The target is a bacterial response regulator.

Target sequence: MAHIFVLDDVLDAAVLTQRILTKKGHQVTIFTDEQEALQYAMENQVDLAILDINLKKTNGINVLEKLRRADPMIRVIMLTGYPTIETARQAMRLGAADYCVKPIDKSELEQKVSAALDNQPTHGTTHPQESSP

Starting antibody Fv, with heavy (HC) and light (LC) chains each numbered sequentially: VH: EVQLQQSGAELVRPGASVKLSCTTSGFELEDQQIHWVKQRPEQGLEWIGRLIPGLDYVKYDPKFQGKATITVDTSSNTAYLHLSSLTSEDTAVYYCDGLDSENYIYYWGPGTSVTVSS VL: DIVMTQSPSSLTVTTGEKVTMTCKSSQSLLNSPRSLNYLTWYQQKPGQSPKLLIYWGSTRLSGVPDRFTGSGSGTDFTLSISGVQAEDLAVYYCQNRNVVSFTFGAGTKLELK

Computed backbone of the complex, before any changes:
């Protein structure tokens, strides 16, 4: 069981993700506002964040960067309907656990979440722990 | 090489205020976390609070609410600890510690001694 | 808030002996998905600032001698020093460095005969 939050400015998308992951036994909190999500992360331990890149007030890459500064152990999956090579590179450089494209089916979401929770956070720099079997 | 430099020793009167500084080199304070820690003579370590410059959020231990204020000047890579209404209980060494979140390494300053005497 | 309890408060040993000290937290420090703990150990020699020894409960910082071992999980943690050296004279502190809580234990003072 992991503590997860979902940040997506489209409420129905966040609720669907919440339902899928709650059935897998996770505690899932949803946000449509990035400032509320960031404040939550300052007051609560979070294992995984699932971030939409295209948010109303900001780019989800900016949220990823701020979360990682506050908690280097946090895992982050980026989930976007508008993938670009540039945002994918930025996400990986900032240590996102994965970069996923919408639409994503239930089983793929579950697999990506499980994989993200099994790995250590990474930045775009060399990591001694990443190269170990 | 990462280094934290702290301001010099302070001798102050009860009821006064003091502002301590911690200047970083080798990492940008804007990109990291800074913590302040108190150690009274022959006593343990007490966490005061944490500032993350990239966020509008400073967290304090409840014991230091109203006593301590943590601020930052990112252009000079300097964090500050302001202590108000000083009493003999505030006589201590005050450490800054910096978290390099990229490498998950903690760096400690040498400490600043504050003596509150009547 | 999370209370950190260290024991014993002090130890007296001779060079070459094995030393074990404990740290208990009032709440679990375990990150279950990662099997890592938000528990840090520091060494503070007389007149010096604290130095990091171990983070995540058991991960030794590069350059820390192999004789230092962190173990335990959840609420119960142990720092062991195999073959204590003269330079190990210090006070040892545990700290919870959870993202929202950063409390220290009271310390264990290591003294040499």
């Amino acid at each position: 069981m992991a503590h997860i939050f979902v940040l997506d400015d489209v409420l129905d998308a966040a609720v669907l993700t919440q339902r899928i992951l709650t059935k897998k036994g996770h505690q899932v909190t949803i946000f449509t506002d990035e400032q509320e999500a960031l404040q939550y992360a300052m007051e609560n331990q979070v294992d995984l964040a699932i971030l939409d890149i295209n948010l109303k007030k900001t780019n989800g890459i900016n949220v990823l960067e701020k979360l990682r500064r506050a908690d280097p152990m946090i895992r982050v999956i980026m989930l976007t309907g508008y993938p670009t090579i540039e945002t994918a590179r930025q996400a990986m450089r900032l240590g996102a656990a994965d970069y996923c494209v919408k639409p994503i089916d239930k089983s793929e979401l579950e697999q990506k979440v499980s994989a993200a929770l099994d790995n250590q956070p990474t930045h775009g720099t060399t990591h001694p722990q990443e190269s170990s079997p | 090489e990462v280094q934290l430099q702290q301001s010099g020793a302070e001798l102050v009167r009860p009821g006064a205020s003091v502002k301590l500084s911690c200047t970083t080199s080798g990492f940008e304070l804007e990109d990291q976390q800074i913590h302040w820690v108190k150690q009274r003579p022959e006593q343990g370590l007490e966490w005061i609070g944490r500032l993350i410059p990239g966020l509008d959020y400073v967290k304090y231990d409840p014991k230091f609410q109203g006593k301590a204020t943590i601020t930052v000047d990112t252009s000079s890579n300097t964090a500050y600890l302001h202590l108000s209404s000083l009493t003999s209980e505030d006589t201590a060494v005050y450490y800054c510690d910096g978290l390099d979140s990229e490498n998950y390494i903690y760096y400690w300053g040498p400490g600043t001694s504050v003596t509150v005497s009547s | 808030d999370i209370v950190m309890t260290q024991s014993p408060s002090s130890l007296t040993v001779t060079t070459g002996e094995k030393v074990t000290m404990t740290c208990k937290s009032s709440q679990s420090l375990l990150n279950s998905p990662r099997s890592l703990n938000y528990l840090t150990w520091y060494q503070q020699k007389p007149g010096q600032s604290p130095k990091l020894l171990i983070y995540w409960g058991s991960t030794r910082l590069s350059g820390v001698p192999d004789r230092f071992t962190g173990s335990g999980s959840g609420t119960d943690f142990t720092l062991s020093i195999s073959g204590v050296q003269a330079e190990d004279l210090a006070v040892y502190y545990c700290q919870n460095r959870n993202v929202v809580s950063f409390t220290f234990g009271a310390g264990t003072k290591l003294e040499l005969k």

All complex structures and binding effects here are computed predictions, not measurements.

Are LC Ser32 to Glu and LC Leu36 to Ile, together, beneficial, detrimental or neutral? Neither original residue, both in CDR-L1, holds a steady contact. The prediction is beneficial, and this variant becomes the current lead. LC Ile36 packs against target Met73, while LC Glu32 stays unengaged. The pose shifts, and LC Arg34 moves its hydrogen bond from the backbone of target Met73 to that of Val46. Hydrophobic packing on the methionine plausibly helps, though the edits cannot be separated.

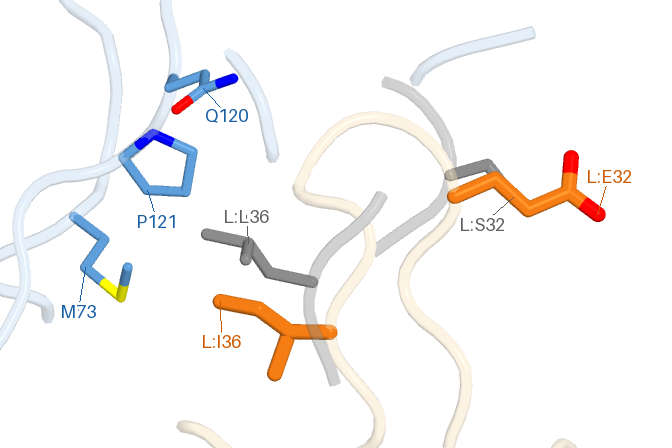
LC Leu36 to Ile and Ser32 to Glu, with old side chains gray, new ones orange, and target Met73, Gln120 and Pro121 blue. The close-ups each come from a single predicted structure, whose polar contacts are dashed; some don't hold up in repeat predictions, and the text doesn't count them.

Will HC Ser101 to Thr let the binder engage the target more strongly? This CDR-H3 serine rests against target Pro72. No, predicted binding is about as strong, so the lead stays. The threonine reaches target Arg69 as well as Pro72, but HC Tyr104 loses target Met73, perhaps cancelling the gain.

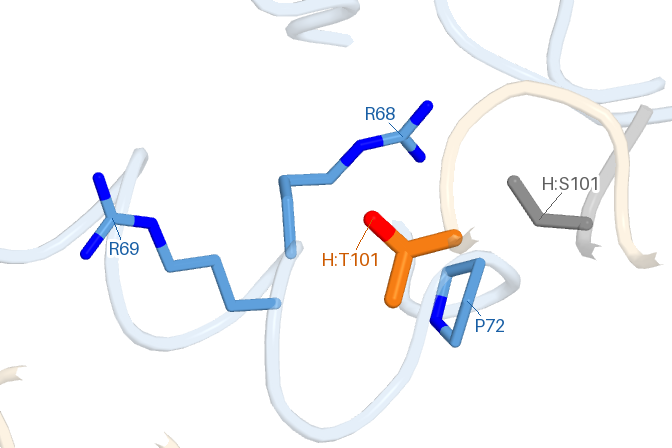
HC Ser101 to Thr beside target Arg68, Arg69 and Pro72.

If we make HC Asp31 to Leu and LC Arg34 to Phe, do we lose affinity? The CDR-H1 aspartate has no steady partner in the lead. The arginine bonds to target Val46's backbone, forms a salt bridge with Asp71 and packs on Met73, though it sits near the like-charged Arg75. Yes, predicted affinity falls sharply. In a shifted pose, HC Leu31 meets target Arg69, and LC Phe34 lies against target Arg75, Leu117 and Pro121. This packing apparently cannot replace the arginine's polar bonds.

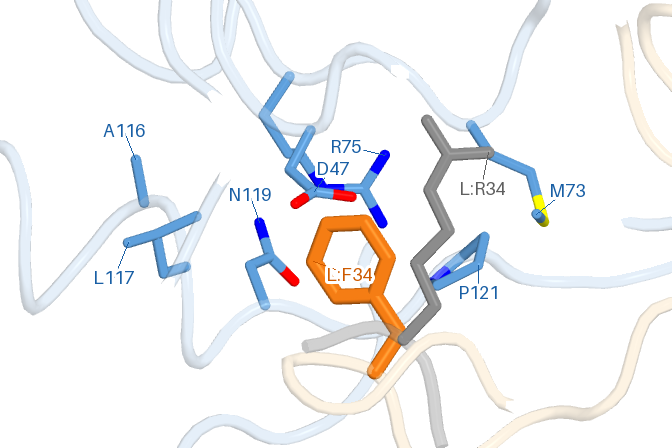
LC Arg34 to Phe among target Asp47, Met73, Arg75, Leu117 and Pro121.

Does binding get better or worse with HC Tyr104 to His and LC Arg34 to Glu? The CDR-H3 tyrosine packs on target Met73, and the arginine holds target Val46, Asp71 and Met73. Much worse, most likely. The variant cannot be placed reliably on the target, so there are no contacts to read. Putting a negative charge where target Asp71 had a positive partner is one plausible cause.

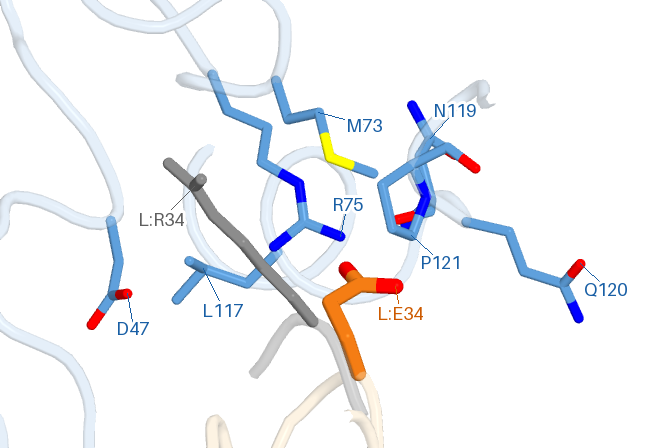
LC Arg34 to Glu, laid onto the earlier pose, near target Asp47, Met73 and Arg75.

What is the impact of HC Ile105 to Arg, LC Arg34 to Phe and LC Val99 to Ile? The isoleucine has no lasting contact, while the arginine and the CDR-L3 valine both meet target Asp71. Predicted binding strength decreases. HC Arg105 finds no partner, LC Ile99 adds target Met42, and LC Phe34 packs on target Met73, Arg75 and Leu117. Losing the salt bridge and hydrogen bond again looks costly.

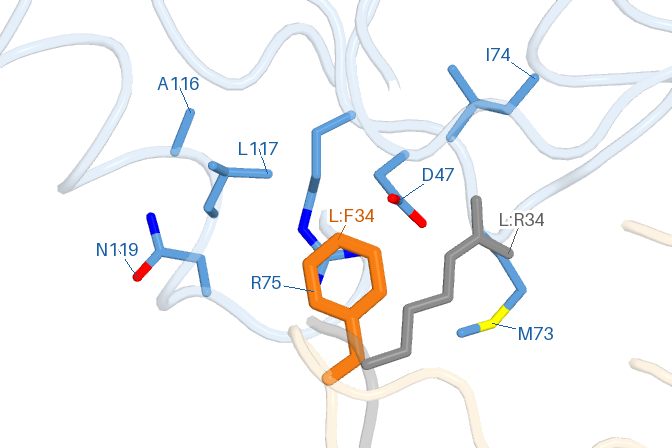
LC Arg34 to Phe with target Met73, Ile74, Arg75 and Leu117.

Is LC Arg34 to Phe on its own beneficial, detrimental or neutral? The edit removes the side chain linking target Val46, Asp71 and Met73. It is predicted to be detrimental. The ring settles against target Arg75 and Leu117, and HC Ile52 loses target Ala70. This edit is therefore enough to cause a decline, suggesting that the arginine's bonds outweigh any repulsion from target Arg75.

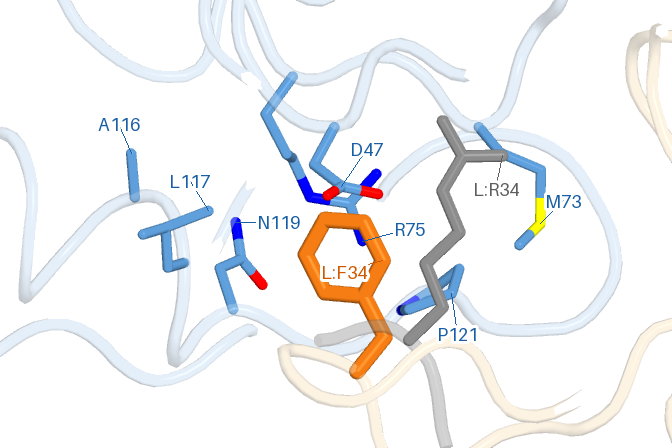
LC Arg34 to Phe near target Asp47, Arg75 and Leu117.

Will HC Tyr57 to Ser and LC Tyr55 to His strengthen engagement? The first tyrosine, in CDR-H2, covers target Met42 and Glu43 and hydrogen-bonds to the latter. The second, in the framework, has no regular partner. No, the modelled grip weakens. HC Ser57 keeps only target Met42, and LC His55 grazes target Gly124. The pose shifts, and LC Arg34 loses its salt bridge. Serine is probably too small to cover this target helix, although either edit could be responsible.

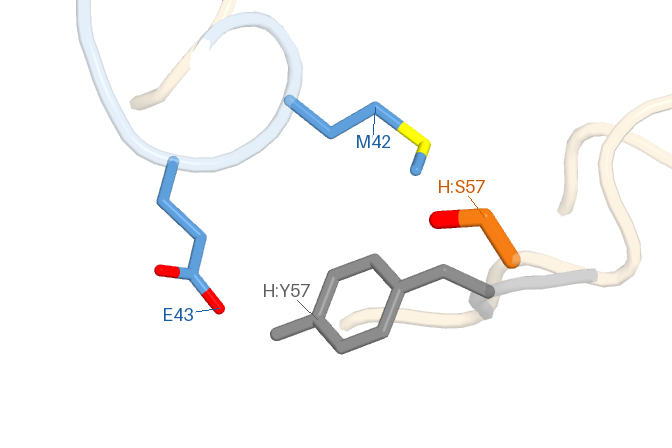
HC Tyr57 to Ser beside target Met42 and Glu43.

Do we lose affinity with LC Arg34 to Tyr? The arginine's partners are still target Val46, Asp71 and Met73. Yes, computed affinity falls. The tyrosine makes hydrogen bonds with target Asp47 and Gln120 and packs on Arg75, Leu117 and Pro121. Even so, a neutral ring cannot form the salt bridge to Asp71, which may matter more than all these additions.

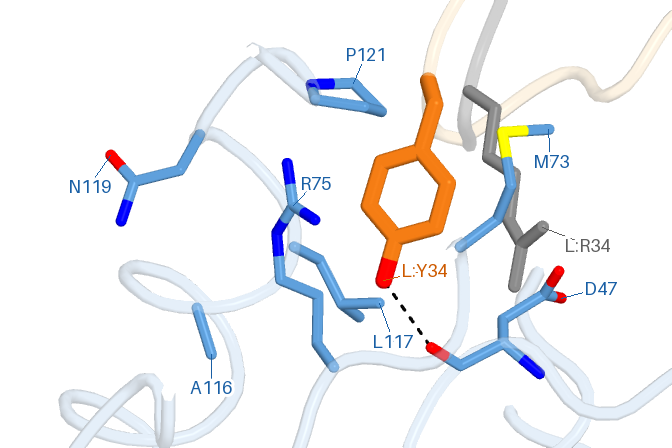
LC Arg34 to Tyr among target Asp47, Arg75, Leu117 and Pro121.

Is binding better or worse with HC Asp31 to Leu, Tyr104 to Gly and Ile105 to Arg? Of the three, only the tyrosine has a steady contact, with target Met73. Better, the prediction says, and all three edits enter the current lead. HC Gly104 makes a backbone hydrogen bond to Gln129 in the target's C-terminal tail, and HC Arg105 packs against the same residue. HC Leu31 brushes target Arg69, and LC Tyr55 picks up target His127. Removing the bulky ring may let CDR-H3 settle against the tail, but no edit can be credited alone.

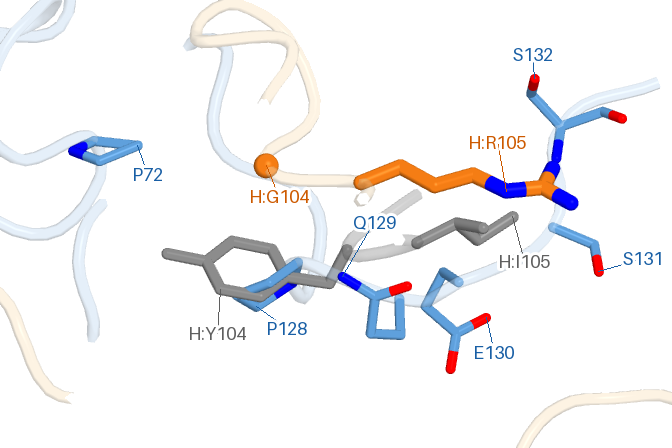
HC Tyr104 to Gly and Ile105 to Arg, with the old binder laid onto the new pose, near target Pro72, Pro128 and Gln129.

How do HC Tyr57 to Gln, HC Arg105 to Leu and LC Arg34 to Tyr affect binding strength? HC Tyr57 lies on target Gln39, Met42 and Glu43, HC Arg105 on target Gln129, and LC Arg34 on its usual three partners. Predicted strength drops steeply, and no dependable pose emerges. Tyrosine at LC position 34 is already unfavorable alone, and disturbing two other patches probably compounds the damage.

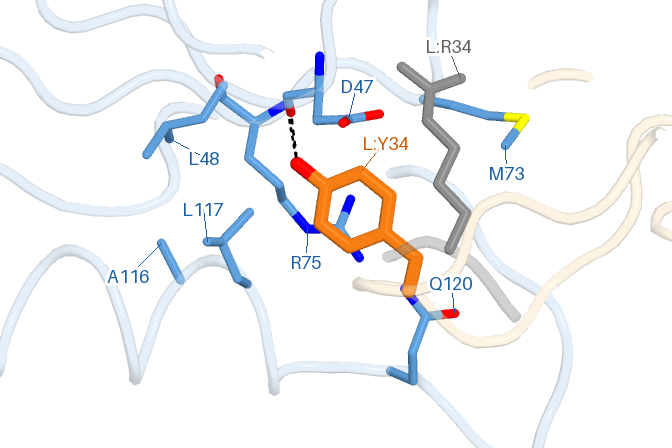
LC Arg34 to Tyr near target Asp47, Leu48, Met73 and Arg75.

Is HC Ser101 to Thr beneficial, detrimental or neutral in this lead? The serine now sits against target Arg69. The edit is predicted to be beneficial and is carried forward. Threonine hydrogen-bonds to Arg69 and packs on both it and Pro72, while neighboring HC Glu102 gains a salt bridge to Arg69. Its hydroxyl and methyl seem to suit this partly polar spot. The same edit was neutral earlier, so its value likely depends on the remodelled loop around it.

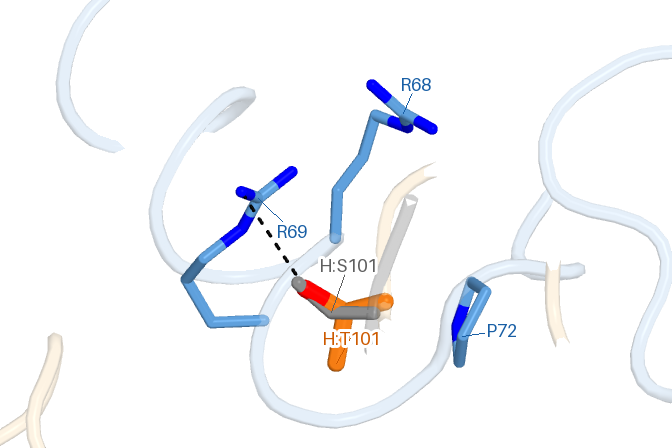
HC Ser101 to Thr with target Arg68, Arg69 and Pro72.

Will HC Leu31 to Val and Tyr106 to Lys give stronger engagement? The leucine packs on target Arg69. The CDR-H3 tyrosine lies on target Thr126 and Pro128, with a backbone-to-backbone hydrogen bond to Gln129. No, binding is expected to be far weaker. HC Val31 scarcely reaches Arg69, HC Lys106 has no stable contact, and LC Leu52 loses target Pro128. A shorter side chain and a flexible, charged one probably both fit less well.

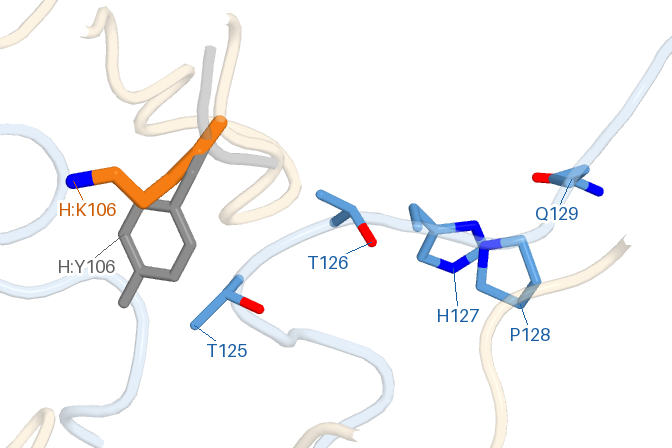
HC Tyr106 to Lys alongside target Thr126, Pro128 and Gln129.

If we change LC Asn31 to Met, do we lose affinity? This CDR-L1 asparagine hydrogen-bonds to target Asp47. Yes, modelled affinity falls. Methionine only skims target Asp47, Met73 and Arg75, and nearby LC Pro33 loses its hold on target Ala2, Asp47 and Arg75. The amide's hydrogen bond, which methionine cannot supply, seems to position this stretch of the loop.

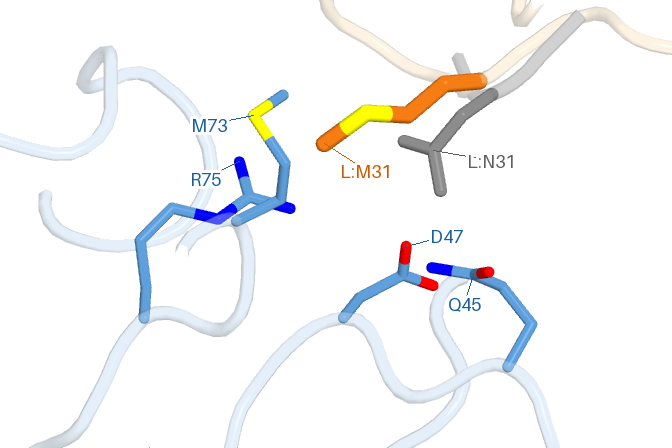
LC Asn31 to Met near target Gln45, Asp47, Met73 and Arg75.

Does binding improve or worsen with HC Thr101 to Asn, Asn103 to Lys and Tyr106 to Leu? The threonine holds target Arg69 and Pro72, the asparagine lightly touches target Thr125 and His127, and the tyrosine lines the tail. It most likely worsens a great deal. HC Asn101 keeps only Pro72, HC Lys103 is unengaged, and HC Leu106 keeps only Pro128. HC Leu31 and Glu102 also let go of target Arg69, so the loss may reflect that whole cluster loosening.

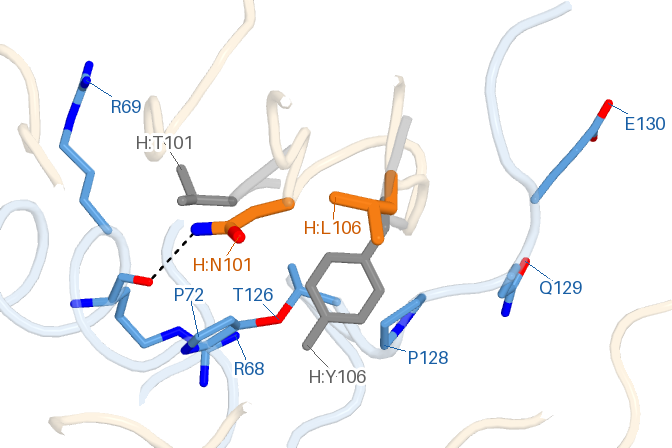
HC Thr101 to Asn and Tyr106 to Leu with target Arg69, Pro72, Pro128 and Gln129.

What is the impact of HC Leu99 to Phe, LC Pro33 to Ala and LC Ile36 to Val? The CDR-H3 leucine grazes target Pro72. The proline packs on target Ala2 and Asp47 and bonds to Arg75 through its backbone, and the isoleucine rests on target Met73. Computed binding strength decreases greatly. HC Phe99 packs on Pro72, LC Ala33 loses only Ala2, and LC Val36 keeps Met73. These modest changes do not explain so large a drop, though losing proline's rigidity could contribute.

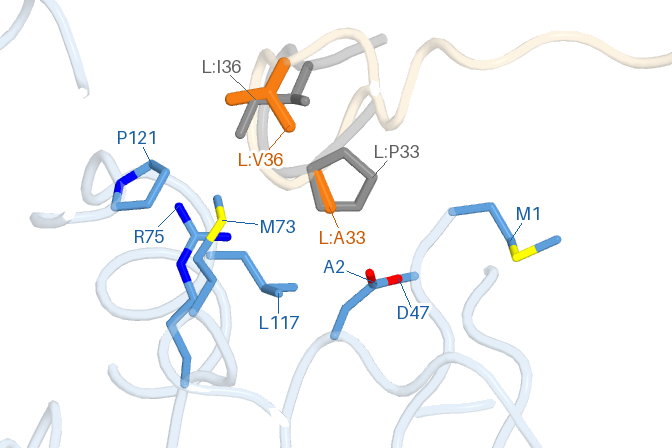
LC Pro33 to Ala and Ile36 to Val near target Ala2, Asp47, Met73 and Arg75.

Are HC Leu31 to Trp and Glu102 to Gln beneficial, detrimental or neutral? Both original residues meet target Arg69, one by packing and the other by a salt bridge. The prediction is strongly detrimental. HC Trp31 covers target Glu65 and Arg69, but HC Gln102 only brushes target Gly124 and Thr125, and HC Thr101 loses its hydrogen bond. Removing the negative charge is a likely cause, and tryptophan's bulk may add to it.

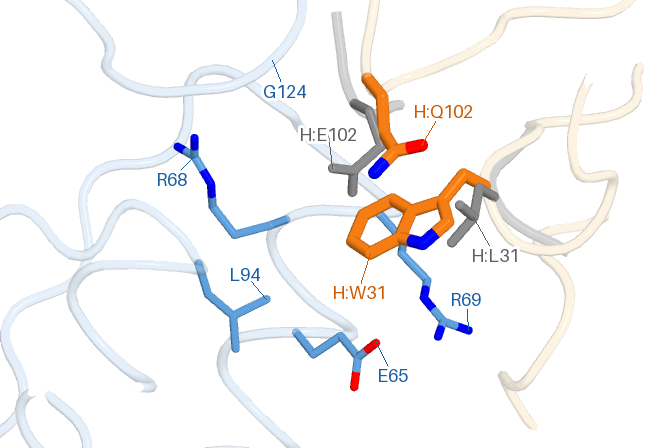
HC Glu102 to Gln and Leu31 to Trp near target Glu65, Arg68, Arg69 and Gly124.

Will HC Tyr106 to Phe let the binder engage more strongly? The tyrosine contacts target Thr126, Pro128 and Gln129. No, predicted binding is about the same, and the lead keeps tyrosine. Phenylalanine retains just a light touch on Gln129, while HC Leu55 gains target Arg69. The hydroxyl seems dispensable, and lost tail contacts alone may not explain how the lysine and leucine variants fared.

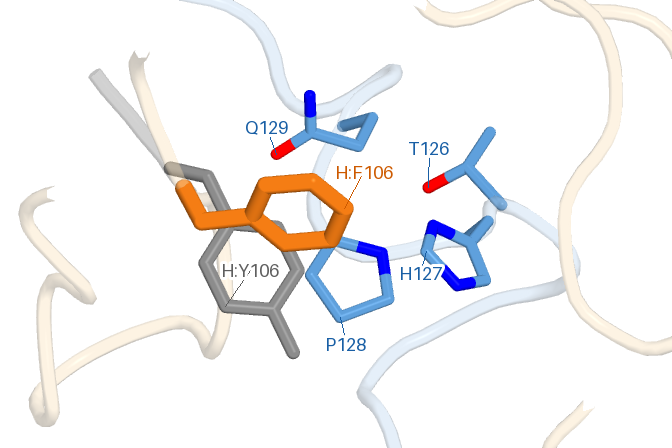
HC Tyr106 to Phe beside target Thr126, His127, Pro128 and Gln129.

The best design overall carries LC Ser32 to Glu and Leu36 to Ile, plus HC Asp31 to Leu, Ser101 to Thr, Tyr104 to Gly and Ile105 to Arg. It is predicted to bind far better than the start, with a confidently modelled interface.

Final sequence: VH: EVQLQQSGAELVRPGASVKLSCTTSGFELELQQIHWVKQRPEQGLEWIGRLIPGLDYVKYDPKFQGKATITVDTSSNTAYLHLSSLTSEDTAVYYCDGLDTENGRYYWGPGTSVTVSS VL: DIVMTQSPSSLTVTTGEKVTMTCKSSQSLLNEPRSINYLTWYQQKPGQSPKLLIYWGSTRLSGVPDRFTGSGSGTDFTLSISGVQAEDLAVYYCQNRNVVSFTFGAGTKLELK

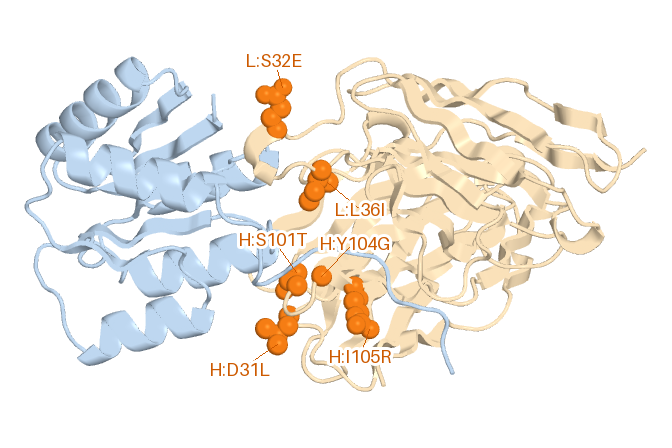
The whole final complex, with the target pale blue, the binder pale orange and side chains that differ from the start as orange spheres.

For this target, the predictions favor well-placed polar partners backed by packing. Target Asp71 and the Val46 backbone suit LC Arg34, and target Asp47 suits the amide of LC Asn31. Target Arg69 is best served by a cluster: a negative charge at HC 102, threonine at HC 101 and leucine at HC 31. Hydrophobic side chains cover target Met73 (LC Ile36 and Trp56) and Met42 (HC Leu55 and Tyr57). The target's tail lies along HC Gly104, Arg105 and position 106, where either tyrosine or phenylalanine serves.

The clearest things to avoid are aromatic replacements for LC Arg34 and methionine in place of LC Asn31, each unfavorable alone. Shrinking HC Tyr57, neutralizing HC Glu102, removing the ring at HC 106 and replacing LC Pro33 also look risky, though they appear only in combinations. Across these predictions, extra packing does not make up for a lost salt bridge.